# Nanobody substitutions against an N-acetylmuramoyl-L-alanine amidase

Target, an N-acetylmuramoyl-L-alanine amidase from the Terrabacteria group: MIQIETKIMTRNDCYKAGRTMTPRGITIHSTAEPGKGARVWYDLWNRPASEQNGREVCVHAFMDDEVVMQYLPWNHRGWHAGGRDNDDHIGIEICEPAGIEYCGEFDLHLYNPARFQPYFDKVYADAVELCVRLIREFPTIEVDEIVSHDEGWRRGTASAHHDPEHWWHHHGRDMNDFRAAVRKALEEGR

Starting nanobody, numbered sequentially: QVQLQESGGGLVQPGGSLRLSCAASGSIADMQSLGWYRQDPGKGRELVALIVPSGETLYAGSVKGRFTISRDNAKNTVYLEMSSLKPEDTAVYYCNAAKRVFMREWEKFWGQGTQVTVSS

All structures and outcomes here are computed predictions, not measurements.

## F102G

Would ordering F102G give me a better binder than the starting baseline? No, a worse one is predicted. In CDR3, F102 rests against the target's W45 and R55. Glycine offers them no side chain, and the mutant has no reliable pose.

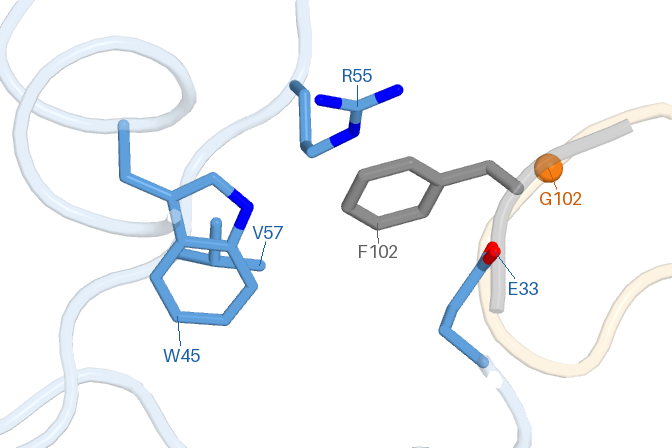
F102G near target E33, W45, R55 and V57, with the old side chain gray, the new orange and target residues blue. The close-ups each come from a single predicted structure, whose polar contacts are dashed; the description keeps to bonds found in a majority of the models.

## S54L

Does S54L favour or disfavour binding? It is predicted to disfavour it. CDR2's S54 hydrogen-bonds to target E101 through both side chain and backbone. Leucine puts a greasy group beside that carboxylate, and the model cannot place the mutant confidently.

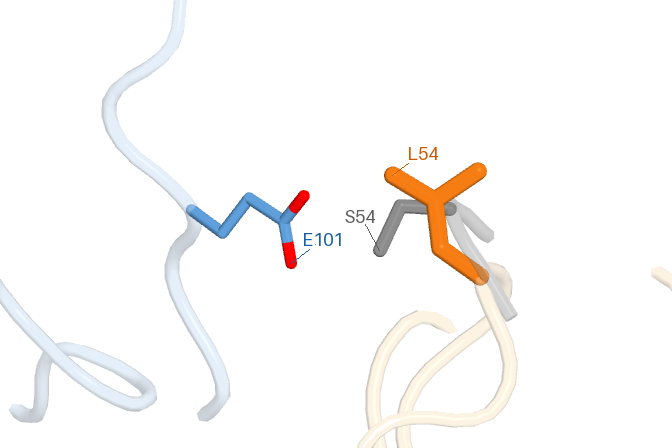
S54L beside target E101.

## L58I+M103F+R104Q

Does L58I+M103F+R104Q do anything to binding? Yes, it weakens predicted binding. CDR2's L58 only grazes the target, but in CDR3, M103 nestles against target T31, E33, W41 and W45, while R104 forms salt bridges with target E93 and D163. Lost charge or a rigid ring could explain the uncertain pose, but neither is isolated.

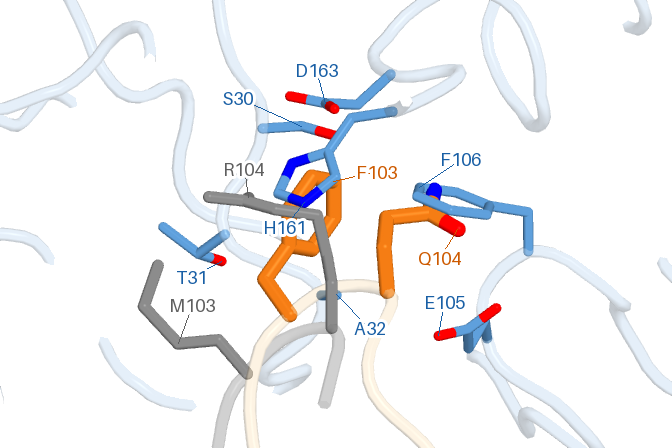
R104Q and M103F, overlaid on the earlier pose, near target S30, T31, F106, H161 and D163.

## V101Y

Is my colleague right that V101Y binds more poorly than the baseline? Yes, according to the prediction. CDR3's V101 merely brushes target R55, so its contacts do not explain why tyrosine leaves no dependable pose.

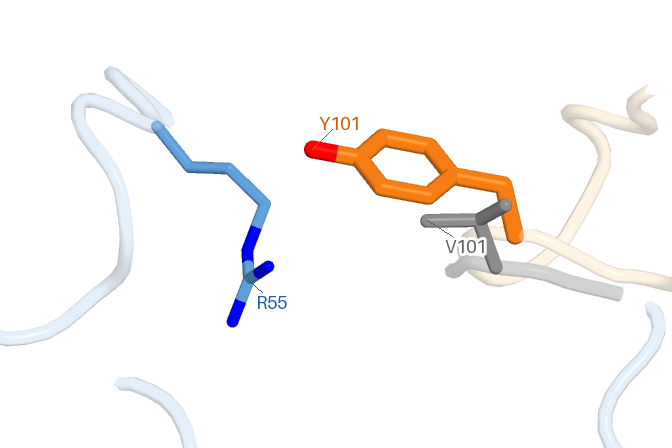
V101Y beside target R55.

## Q32N

What would you anticipate from Q32N? A predicted improvement, making this the new baseline. Either amide in CDR1 only skims target Y102, so the benefit may be indirect. In CDR2, V52 trades target H109 for E101 and L110, L58 picks up H109, and E56 leaves L110.

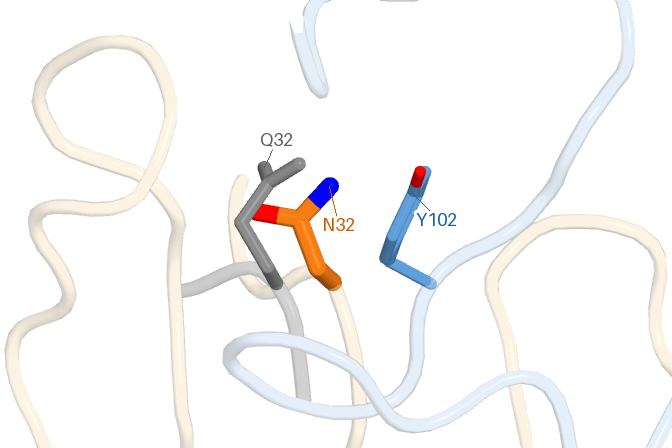
Q32N beside target Y102.

## S54V

Would ordering S54V give me a better binder? No, a far worse one is predicted, with no settled pose. Like leucine, valine lacks the hydroxyl that bonds to target E101, and its branching may crowd the contact.

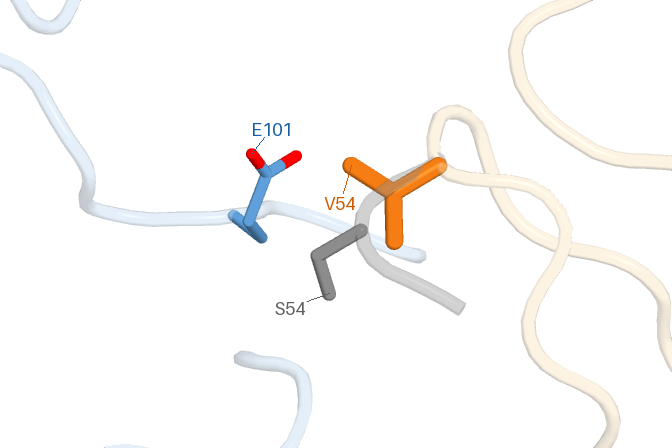
S54V beside target E101.

## E105Y

Does E105Y favour or disfavour binding? It strongly disfavours predicted binding. The binder's E105, in CDR3, forms a salt bridge with target R55. Neutral, bulky tyrosine cannot replace that pairing, which may be why no trustworthy pose emerges.

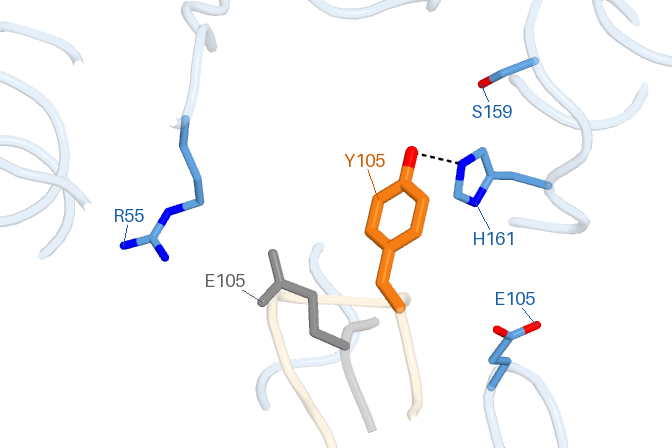
Binder E105Y near target R55, E105, S159 and H161.

## M31F+P53R+R104K

Does M31F+P53R+R104K do anything to binding? Yes, it strengthens predicted binding and becomes the baseline. Position 31 in CDR1 makes no lasting contact, and 53 in CDR2 only grazes target E101, before or after.

K104 keeps arginine's hydrogen bond to the target's S30 backbone, salt bridge to E93 and packing against F106 and H161. It adds contact with target A32 and a salt bridge to D163, which the outgoing baseline lacks. Lysine plausibly suits this acidic site, but the gain belongs to the three substitutions together.

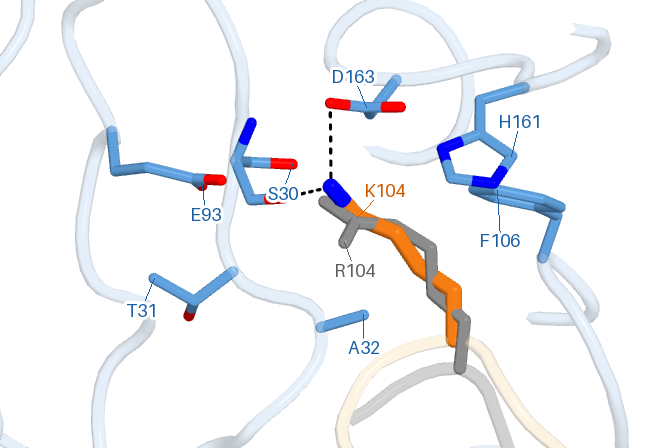
R104K among target S30, A32, E93, F106, H161 and D163.

## W106Y

Is my colleague right that W106Y binds more poorly than the baseline? Yes, much more poorly in the model, which finds no convincing pose. CDR3's W106 lies along the target loop from Y102 to E105. Tyrosine's smaller ring probably covers too little of it.

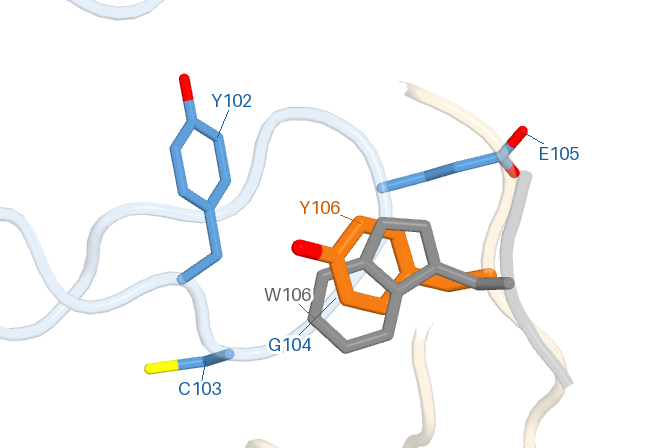
W106Y against target Y102, C103, G104 and E105.

## V52K

What would you anticipate from V52K? A steep predicted decline. CDR2's V52 sits against target E101 and L110. Lysine might seem a partner for the glutamate, yet the pose becomes uncertain, suggesting a site that suits a short nonpolar group.

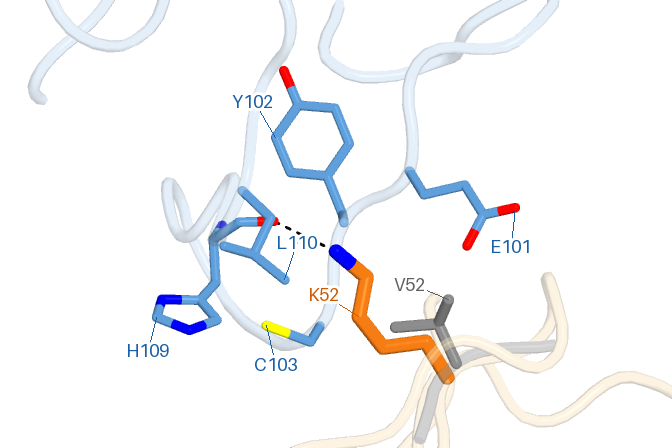
V52K near target E101, C103, H109 and L110.

## V52Y

Would ordering V52Y give me a better binder? No, a far worse one is expected, again without a reliable pose. Since an uncharged ring fares like lysine, space beside target E101 and L110 is probably the limit.

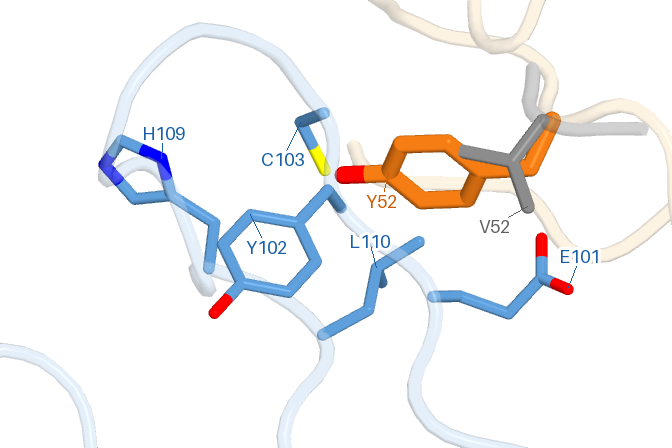
V52Y, overlaid on the earlier pose, near target E101, C103, H109 and L110.

## S33Y+K104L+W106Y

Does S33Y+K104L+W106Y favour or disfavour binding? It heavily disfavours predicted binding, leaving the pose unresolved. CDR1's small S33 hydrogen-bonds to the target's C103 backbone, where tyrosine may not fit, and leucine cannot keep K104's salt bridges. W106Y is very damaging alone, so the other two cannot be judged here.

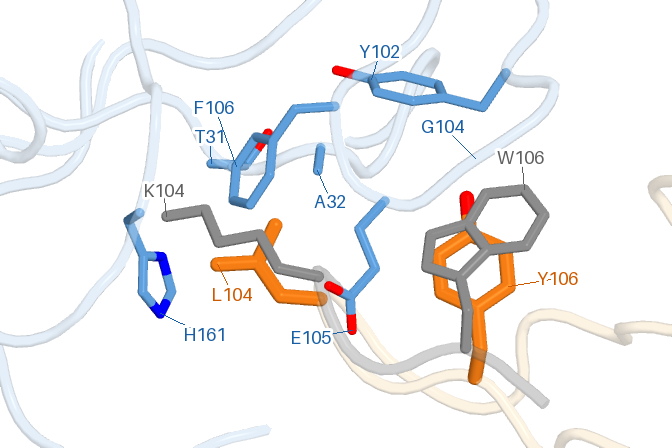
K104L and W106Y near target T31, A32, Y102, G104, F106 and H161.

## L50Y+F102L+K104E

Does L50Y+F102L+K104E do anything to binding? Yes, it weakens predicted binding. In CDR2, Y50 keeps leucine's contact with target C103 and adds a hydrogen bond to H109. However, L102 retains target R55 but loses W41, and E104, though bonded to target H161, forfeits the salt bridges to E93 and D163. An acid among acids is a likely liability, although it is not tested alone.

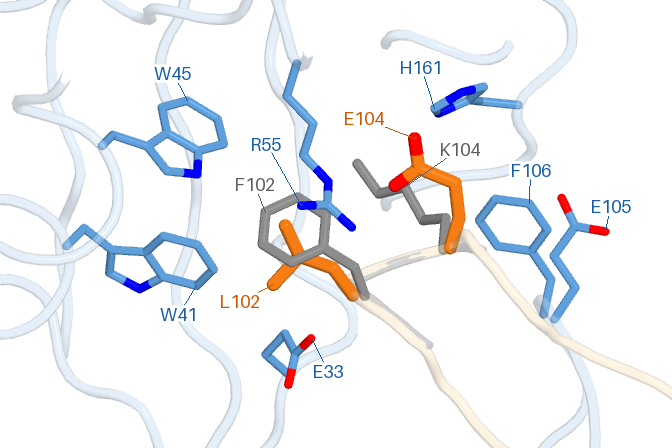
K104E and F102L near target W41, W45, R55, F106 and H161.

## F102G on the updated baseline

Is my colleague right that F102G binds more poorly than this baseline? Yes, that is the prediction. F102 now leans on target W41 and R55, whereas glycine makes no persistent contact. Two declines on different backgrounds suggest that covering this patch matters.

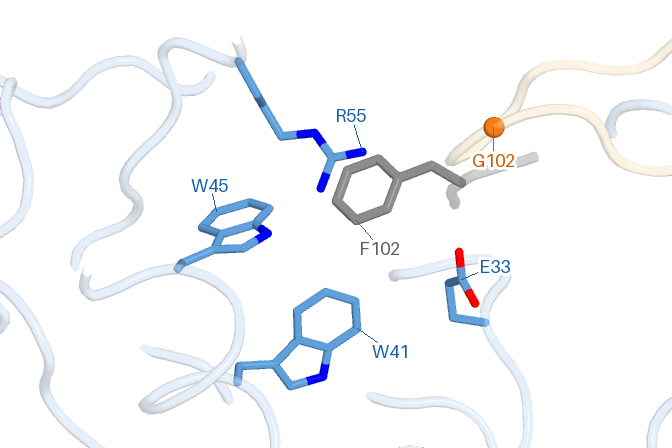
F102G near target E33, W41, W45 and R55.

## R100N

What would you anticipate from R100N? A predicted decline. CDR3's R100 hydrogen-bonds to the target's A32 backbone and lies against E33 and Y102. Short, polar asparagine scarcely reaches A32 and E33, and binder V52 and L58 also lose contact with target L110.

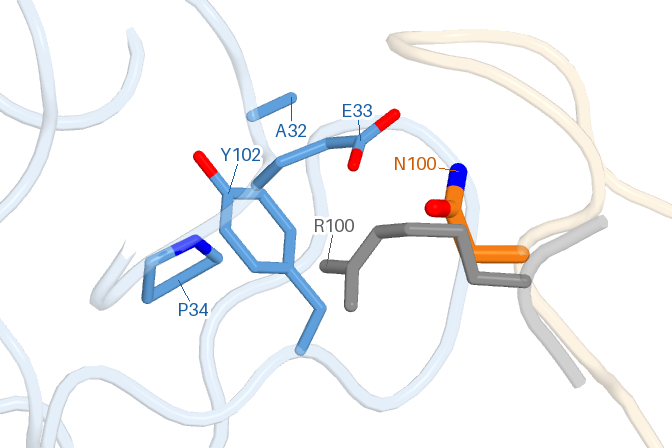
R100N near target A32, E33, P34 and Y102.

## S54K

Would ordering S54K give me a better binder? No, a worse one is predicted. In this baseline S54 only grazes target E101, and lysine does the same, forming no salt bridge. The contacts do not explain the loss, though every replacement tried here is larger than serine.

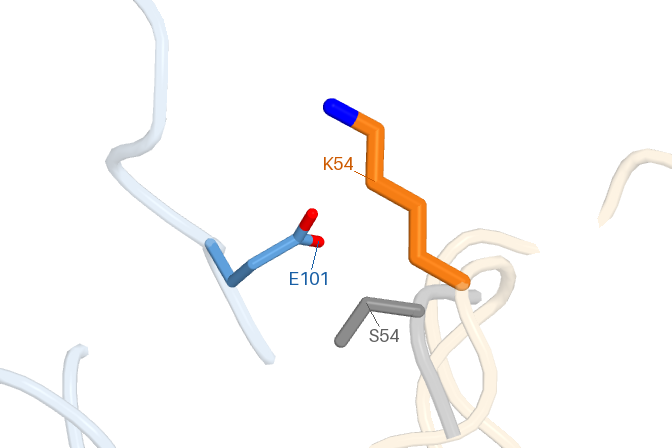
S54K beside target E101.

## R100L

Does R100L favour or disfavour binding? Neither, by prediction, so R100 stays. Leucine loses the hydrogen bond to target A32 and the contact with Y102 but still packs against E33. Set beside asparagine's decline, this suggests that packing matters more here than charge.

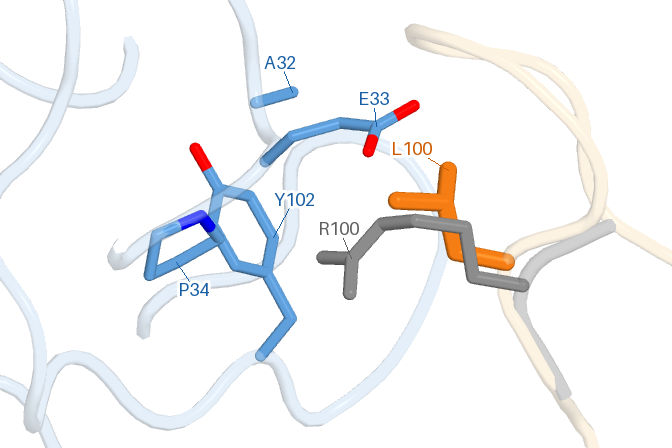
R100L near target A32, E33, P34 and Y102.

## A98L

Does A98L do anything to binding? Yes, it strengthens predicted binding and is kept. CDR3's A98 has no consistent contact, whereas leucine reaches target G104, taking over that contact from binder W106. Binder S54 also settles against target E101, and R100 gains a salt bridge to target E33 while nearing the like-charged K36. Leucine probably fills spare room beside the target loop.

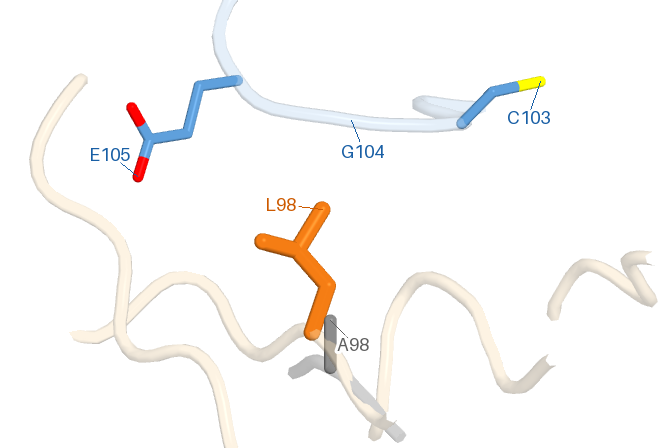
A98L near target C103, G104 and E105.

## What this target wants from a binder

The best design carries M31F+Q32N+P53R+A98L+R104K and has a confident modelled interface, with predicted binding far better than the start's.

Final sequence: QVQLQESGGGLVQPGGSLRLSCAASGSIADFNSLGWYRQDPGKGRELVALIVRSGETLYAGSVKGRFTISRDNAKNTVYLEMSSLKPEDTAVYYCNALKRVFMKEWEKFWGQGTQVTVSS

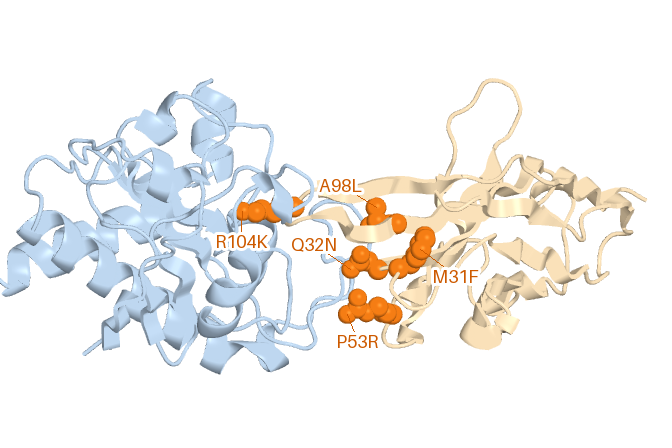
The final complex, target pale blue and binder pale orange, with side chains that differ from the start as orange spheres.

The predictions favour an interface led by CDR3. A positive side chain at binder position 104 pairs with target E93 and D163. F102 and M103 cover the patch around the target's helical W41 and W45, although M103 is never varied alone. W106 and L98 lie along the target loop from Y102 to E105, and position 100 suits arginine or leucine, both of which pack against target E33.

In CDR1 and CDR2, the predictions favour compact residues facing the target's E101 to L110 stretch: S33 against the C103 backbone, V52 against L110 and S54 beside E101. N32 helps despite little direct contact.

They disfavour larger side chains at binder positions 52 and 54, glycine at 102, asparagine at 100, and tyrosine at 101, 105 or 106. Binder E105 is worth keeping even though its salt bridge is absent from the final model. Every mutant lacking the positive charge at 104 also declines, though always alongside other substitutions.